The target was a START domain-containing protein from Acrobeloides nanus. The site spanned several of its strands, with neighbouring loops and a helical surface.

Target sequence: MPTWNDNVVFSKVAHTLTENVDIVHYANADVMVVKSRDYVVARMKRIIDGNGYLVARSIELSELPETKGHVRGHIHIGAGRMAPHPTKQDTTVIDYIMCIDLKGLIPKSIVNSAMAKMMQKDYEQTKLHYQKRAN

Starting minibinder, 94 residues: SDDEFPLVIVLIGPTEDGELEFYHIKDDDEDDTLEISPIESLEDLDEVNLSKGSRRIAETIFLITHPEKRGKFGDLGDLEDLSIEEVFEILEED

This is the structural model for those sequences.
């Protein structure tokens, strides 16, 4: 339990609406000079013809207002597709597209490093999941 | 395994000069770092290995965020005008 600093990384399901639709509230850590962001996101998933799809969008919930510990980011569209590789066995191809407003100025000199670090956990978890499915 | 994992991220928070940024992030097979490349044209999207539906989502976001095709600033409210169902329909195209 990371309880010893001001920028707590967390992820929790705020509401489960159906087996395929939920609302999550999650936060990333500070990255360099970029203050941590939190997000309140509706997520919808589908499986069609063996392909997995995820669509996500930020929503506003009055019970989850912006707090001083995080900048409230906004995801206009998150879209993911997971499909078997067309020619390689036990291989999954993952497309992952996010249109995200970080709600603040980010210096161009650090944008590549900051973006990589902010996304690194999600990228590594997706890559690890992908490797597990190949086994 | 030489699996590829294309990731397209649109950073919509103005940089210091007020511009919107569009990036491709991928795993560099030669070391264990992430490679981040700007996407500045539709031709740059052709170099990202995306499904047809995923390419359409990325292309829609690119066109909205590049004002020379739609005005100075992409109208991000137009992305909010797409229903979730419409996004799935686009994403599911093969």
């Amino acid at each position: 339990m990371p309880t010893w600093n001001d920028n707590v990384v967390f992820s929790k399901v705020a509401h489960t609406l159906t087996e395929n639709v939920d609302i999550v509230h999650y936060a990333n850590a500070d990255v360099m000079v970029v203050k941590s962001r939190d997000y309140v996101v509706a997520r919808m998933k589908r499986i069609i013809d063996g392909n997995g799809y995820l669509v996500a969008r930020s929503i506003e919930l009055s019970e989850l207002p912006e707090t001083k510990g995080h900048v409230r980011g906004h995801i206009h569209i998150g879209a993911g597709r997971m499909a078997p590789h067309p020619t390689k066995q036990d291989t999954t191809v993952i497309d992952y597209i996010m249109c995200i407003d970080l709600k603040g100025l980010i210096p161009k000199s650090i944008v590549n490093s900051a973006m990589a670090k902010m996304m690194q956990k999600d990228y590594e978890q997706t890559k690890l999941h992908y490797q597990k499915r190949a086994n | 395994s030489d699996d590829e994992f294309p990731l397209v991220i649109v950073l919509i928070g103005p940089t210091e000069d007020g511009e919107l940024e569009f990036y491709h992030i991928k795993d560099d097979d030669e070391d264990d770092t992430l490679e981040i490349s700007p996407i500045e044209s539709l031709e740059d999207l052709d170099e990202v290995n995306l499904s047809k539906g995923s390419r359409r989502i990325a292309e829609t976001i690119f066109l909205i965020t590049h004002p020379e095709k739609r005005g100075k600033f992409g109208d991000l409210g137009d992305l909010e005008d797409l229903s979730i169902e419409e996004v799935f329909e686009i994403l599911e195209e093969d």

All structures were computer models, and the effects on binding were predicted from their interfaces rather than measured.

## Mutant 1

P6E and I36M replaced binder Pro6, which grazed target residues 94–96, and Ile36, which packed against target Asn112, Met115 and Ala116. The predicted hold was neither tighter nor looser, so the starting design remained the current lead. Glu6 gained backbone hydrogen bonds while Met36 lost Met115, possibly offsetting effects.

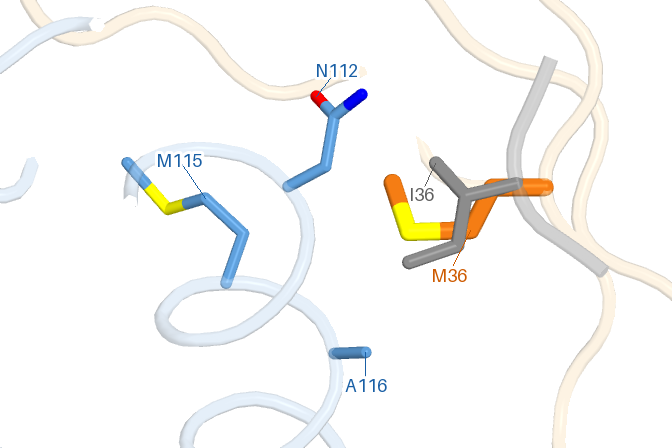
I36M beside target Asn112, Met115 and Ala116, with the old side chain gray, the new one orange and target residues blue. The close-ups each come from a single predicted structure, whose polar contacts are dashed; the text counts only contacts that most of the models share.

## Mutant 2

P14T and L82D altered a proline resting on target Leu105 and a leucine whose backbone bonded to target Arg57. For predicted binding, the pair was harmful. Asp82 kept its bond, but Thr14 had no stable contact, so lost proline packing may have contributed.

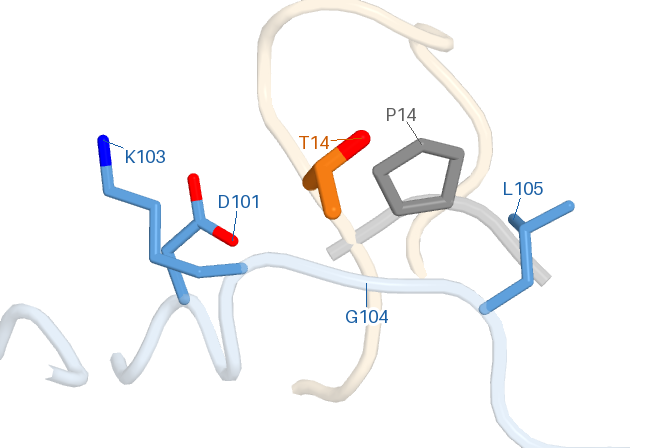
P14T, old binder overlaid on the new pose, near target Asp101 and Leu105.

## Mutant 3

A58V enlarged an alanine grazing target Ile97; L79Q replaced a leucine packed against target His76, Ile77 and Cys99. The mutant was predicted to lower affinity. Val58 packed on Ile97, but Gln79 disengaged, perhaps too polar for that largely nonpolar patch.

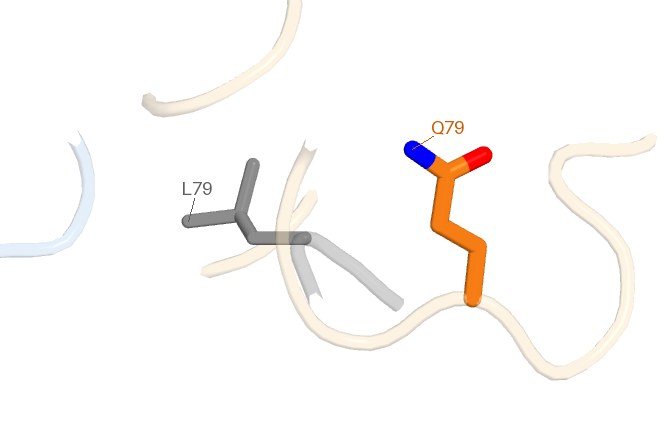
L79Q, old binder overlaid on the new pose, with no target residue close enough to draw.

## Mutant 4

This mutant combined P6D, P67E, G77S and I84M. Binder Ile84 had packed against target Met44, Val55 and Arg57; the other three made little or no contact. The predicted hold was tighter, and this became the current lead. Flexible Met84 also reached target Ala42 and Ala56, while Asp6, having the backbone NH that proline lacks, bonded to target Ile94. Either may have helped.

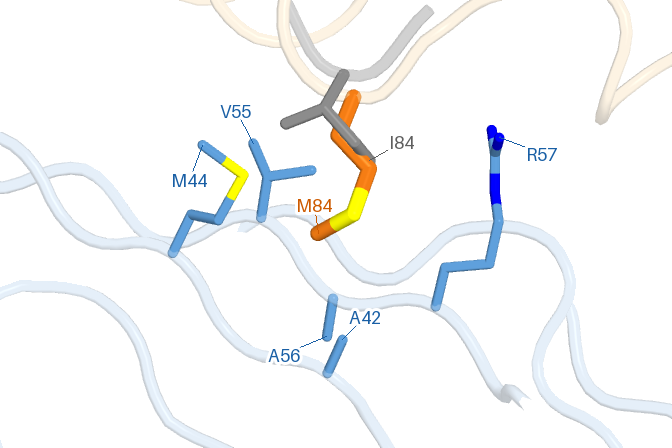
I84M among target Ala42, Met44, Val55, Ala56 and Arg57.

## Mutant 5

G13I added a side chain where glycine brushed target Asp101; D27M replaced an aspartate hydrogen-bonded to target Tyr123. The pair was predicted to benefit binding and was carried into the current lead. Ile13 packed against target Ile100 and Leu102, and Met27 against Gln120 and Tyr123. Together they probably buried more nonpolar surface.

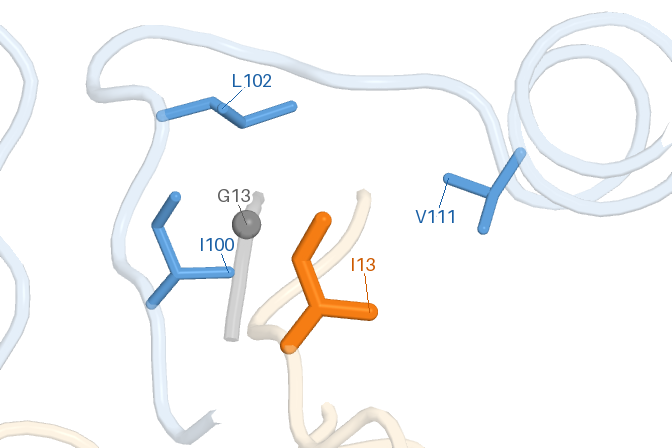
G13I, old binder overlaid on the new pose, near target Ile100, Leu102 and Val111.

## Mutant 6

D2E and D3Y changed two aspartates that skimmed target Asp90. Affinity was predicted to be preserved, and the current lead stayed. Tyr3 packed on target Asp90 and Thr92 and hydrogen-bonded to Thr92 and Gln131, but contacts from this terminal loop apparently mattered little.

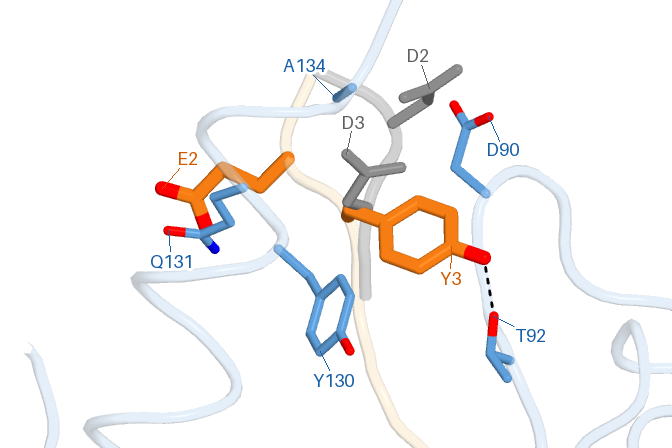
D3Y and D2E near target Asp90, Thr92 and Gln131.

## Mutant 7

D2E, T33S and N49P altered residues grazing target Asp90, Gln120 and Asp95, respectively; F73K altered one with no stable contact. The modelled hold was neither tighter nor looser. None of the replacements made firm contact, suggesting peripheral positions.

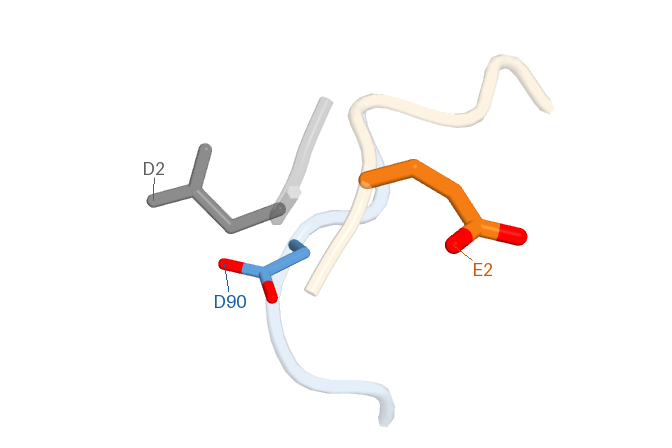
D2E beside target Asp90.

## Mutant 8

The swaps were D6Y, I25R, L50M and A58S. Binder Asp6 had paired with the target strand, Ile25 had packed on target Met119, and Leu50 and Ala58 on target Ile97. For predicted binding, the set was very harmful. Tyr6 kept the pairing, but Arg25 shifted to Tyr123, and Met50 and Ser58 lost packing on Ile97. Uncovering both hydrophobic spots was a plausible cause.

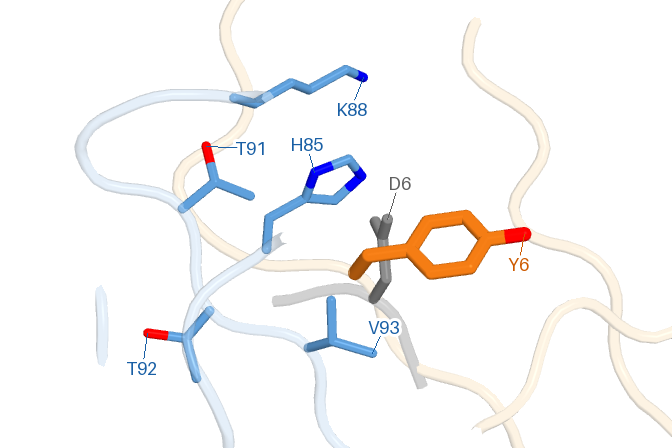
D6Y near target Lys88, Thr92 and Val93.

## Mutant 9

F88L and L91K changed two residues packed on target Tyr53, with Phe88 also covering Lys45, Arg46 and Val55. The mutant was predicted to lower affinity. Leu88 lost Lys45 and Arg46, while Lys91 gained a salt bridge to target Asp95. That bridge may not have repaid the lost ring and burial of a charge.

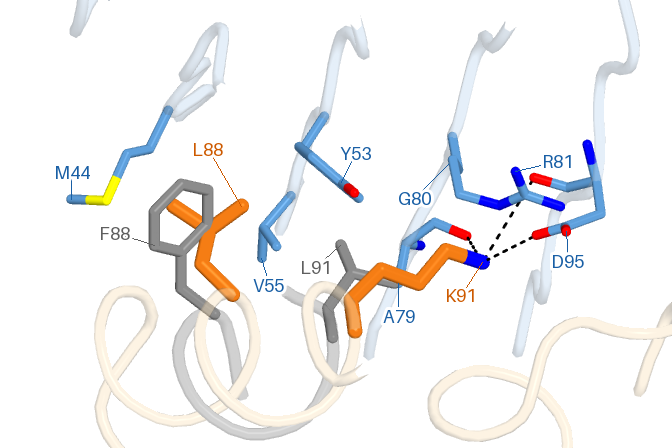
L91K and F88L near target Tyr53, Val55 and Asp95.

## Mutant 10

D3G, Y23R, D32N and E80A came together. Binder Asp3 was marginal, Tyr23 hydrogen-bonded to target Asn112, Asp32 formed a salt bridge with Lys127, and Glu80 bonded to His74 and His76. The predicted hold was essentially unchanged. Those side-chain bonds all vanished, so they seemed dispensable, though a new bridge from binder Asp94 to target Arg81 may have compensated.

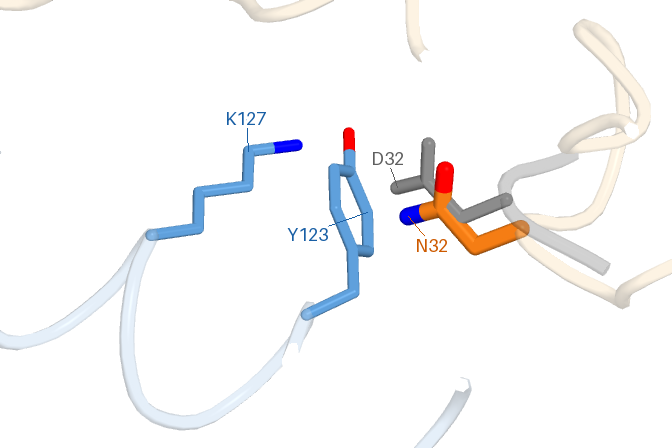
D32N near target Tyr123 and Lys127.

## Mutant 11

The swaps were S1Q, I9V, L79K and E92D. Binder Ser1 and Leu79 touched only lightly, Ile9 packed on target Met119, and Glu92 met target Arg46, Ile48 and Tyr53. The set was predicted to harm binding. Val9 kept Met119, but Lys79 disengaged and Asp92 retained only Ile48, probably too short to bridge to Arg46.

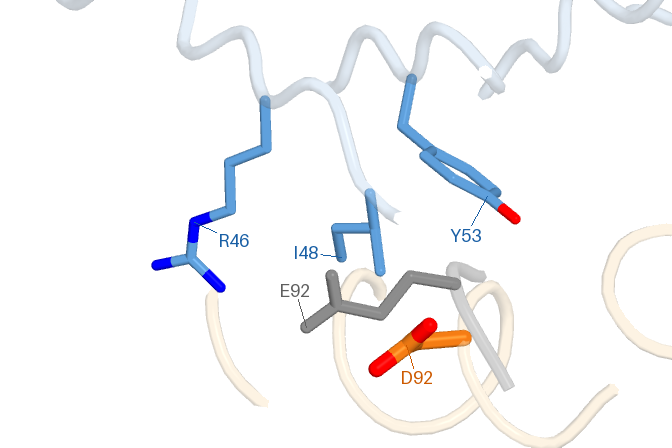
E92D near target Arg46, Ile48 and Tyr53.

## Mutant 12

D3R and E85V replaced a marginal aspartate and a glutamate salt-bridged to target Arg46. The mutant was predicted to preserve affinity. Arg3 made no stable contact and Val85 just brushed target Met44. Binder Glu92 may have sufficed as a partner for Arg46.

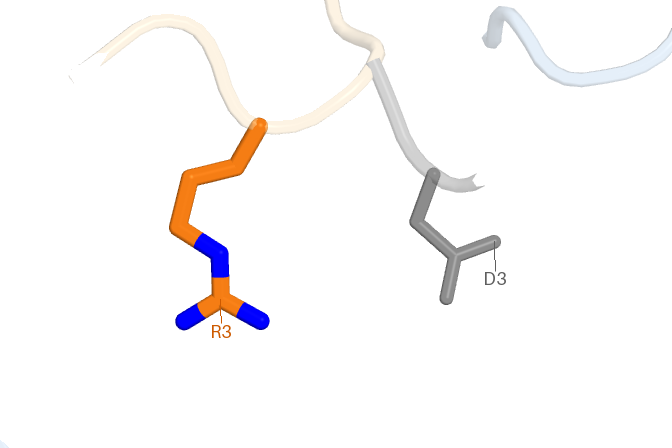
D3R, old binder overlaid on the new pose, with no target residue close enough to draw.

## Mutant 13

V8F, I12L and I13D altered the binder strand running along target residues 94–102; L76F altered a leucine on target His76. The predicted hold was looser. Phe76 added target Cys99, but Phe8 and Leu12 lost backbone bonds and Asp13 left Ile100 and Leu102. Weaker strand pairing and packing probably explained it.

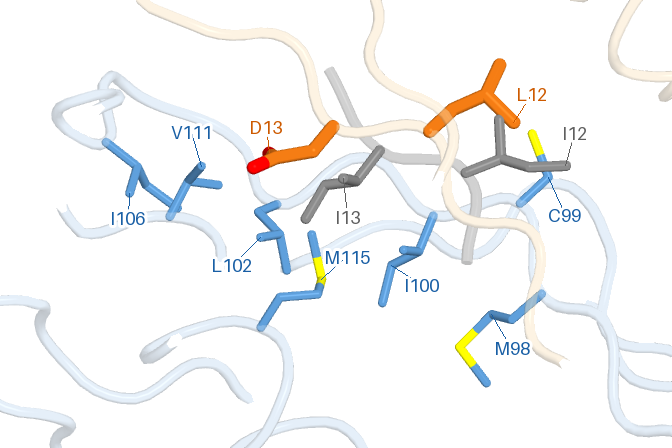
I12L and I13D near target Met98, Ile100 and Leu102.

## Mutant 14

This mutant carried E4D, F5K, L50F and E80A. Binder Glu4 and Phe5 had lain along target Thr92, Leu50 on Asp95 and Ile97, and Glu80 by His74 and His76. For predicted binding, the set was inconsequential. Phe50 kept both contacts, while positions 4, 5 and 80 shed some, apparently minor ones.

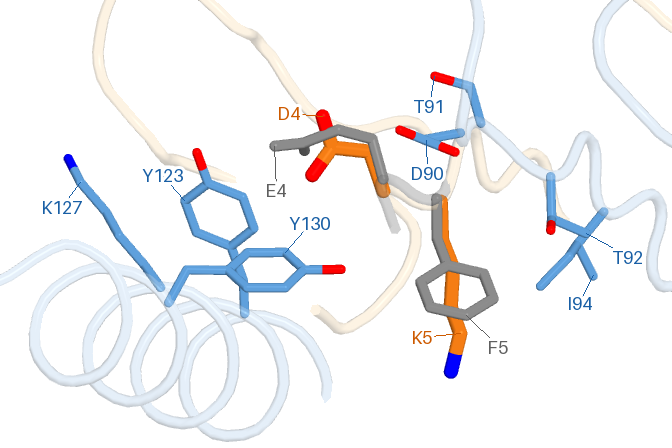
F5K and E4D near target Thr92, Ile94 and Tyr130.

## Mutant 15

D6S, I12E, I13T and E92N replaced strand-paired Asp6, two isoleucines packed along target Cys99–Leu102, and the glutamate bridging to target Arg46. Affinity was predicted to fall. Thr13 gained hydrogen bonds but lost Ile100, Glu12 sat near the like charge of target Asp101, and Asn92 lost the bridge. Any of these could have contributed.

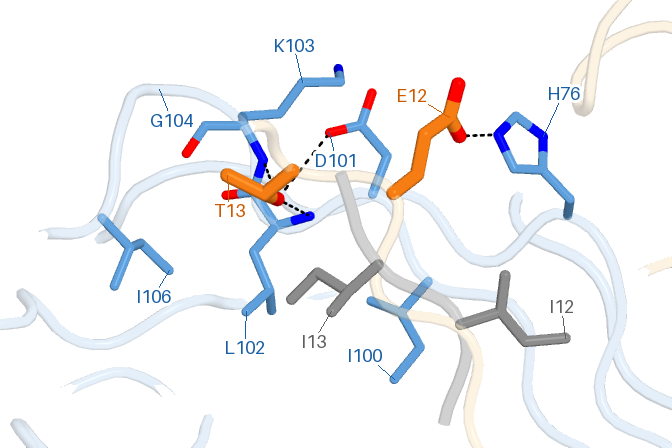
I13T and I12E, old binder overlaid on the new pose, near target His76, Asp101 and Leu102.

## Mutant 16

The swaps were E4N, T33N, L34Q and L91F. Binder Glu4 was strand-paired, Thr33 was marginal, Leu34 packed on target Ala116, Met119 and Gln120, and Leu91 on Tyr53, Ala79 and Gly80. The computed hold was neither tighter nor looser. Asn4 stayed paired, Gln34 traded packing for a hydrogen bond, and Phe91 added target Arg81, suggesting room for a ring.

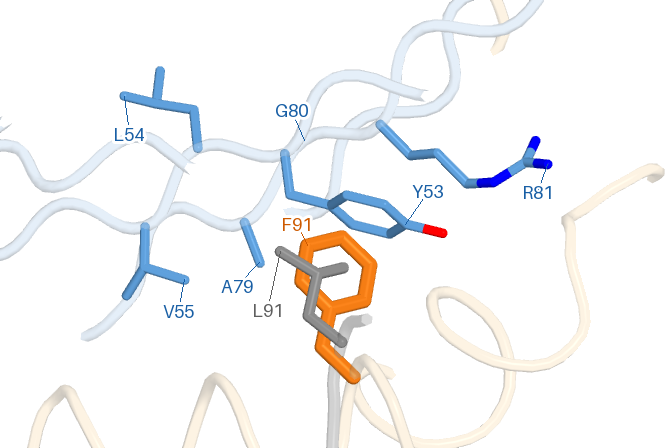
L91F near target Tyr53, Ala79 and Arg81.

## Mutant 17

L7D, I9M and Y23L changed residues packed on target Tyr123, Met119 and Val111, respectively; D29S changed one without stable contact. The set was predicted to be inconsequential for binding. Asp7 hydrogen-bonded to Tyr123 and Met9 added target Tyr96, perhaps balancing the fainter contact of Leu23.

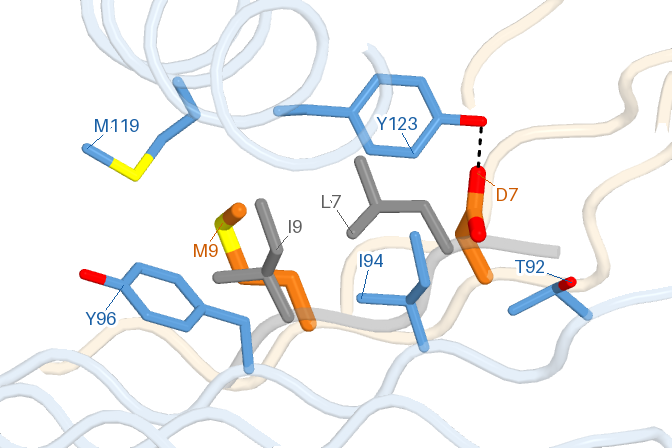
L7D and I9M near target Tyr96, Met119 and Tyr123.

## Mutant 18

E4L, E16W, D29W and M84V came together. Binder Glu4 and Glu16 had made backbone bonds to the target, Asp29 had no stable contact, and Met84 lay across two target strands. The mutant was predicted to lower affinity. The backbone bonds survived and both tryptophans added packing, but Val84 reached only target Met44, probably the greater loss.

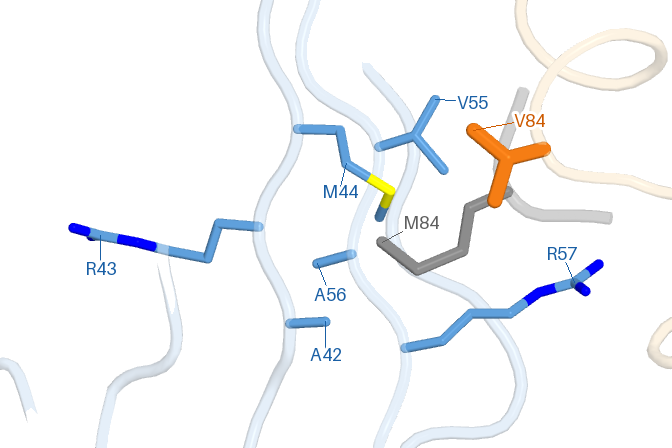
M84V near target Ala42, Met44, Val55 and Arg57.

## Mutant 19

V10W enlarged a valine that packed on target Ile97 and made backbone bonds to Tyr96 and Met98; S83E changed a serine grazing target Arg57. The predicted hold was much looser. Glu83 still only grazed, but Trp10 lost Tyr96 and Ile97, and binder Ile12 lost its Met98 bond. The bulky ring probably pried the strands apart.

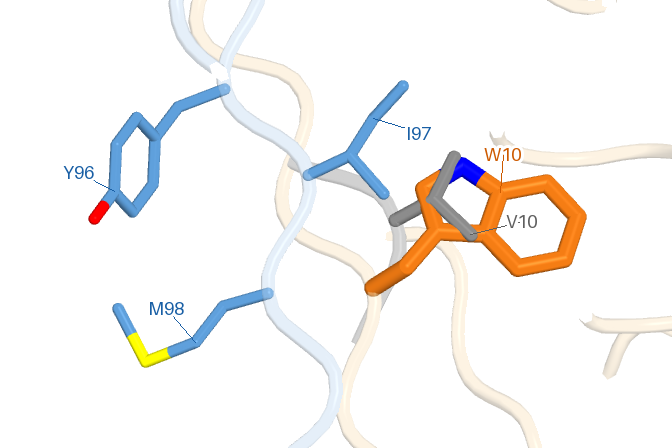
V10W beside target Tyr96, Ile97 and Met98.

## What the predictions favored

The best design was mutant 5, carrying P6D, G13I, D27M, P67E, G77S and I84M. It was predicted to bind far better than the start, with a confidently modelled interface.

Final sequence: SDDEFDLVIVLIIPTEDGELEFYHIKMDDEDDTLEISPIESLEDLDEVNLSKGSRRIAETIFLITHEEKRGKFGDLSDLEDLSMEEVFEILEED

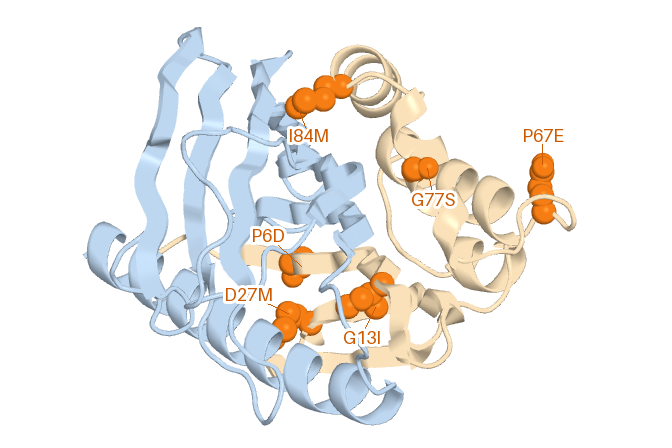
The final complex, target pale blue and binder pale orange, with side chains differing from the start as orange spheres.

Because swaps came in groups, preferences at single positions remained inferences. The predictions favored a binder strand paired along target residues 90–100, with compact valines at 8 and 10 and isoleucines at 12 and 13. They favored hydrophobic side chains at binder 25 and 27 against the target helix, and at 50 over target Ile97. Binder helix positions 84, 88 and 91 suited long methionine, aromatic phenylalanine and a large nonpolar residue, respectively, with Glu92 reaching target Arg46.

Binder positions 2, 3, 33, 80 and 85 tolerated change. The swaps to avoid were those found in mutants with weaker predicted binding: bulky rings at 8 or 10, polar or charged residues at 12, 13, 25 or 79, lysine at 91, and shorter side chains at 84, 88 or 92.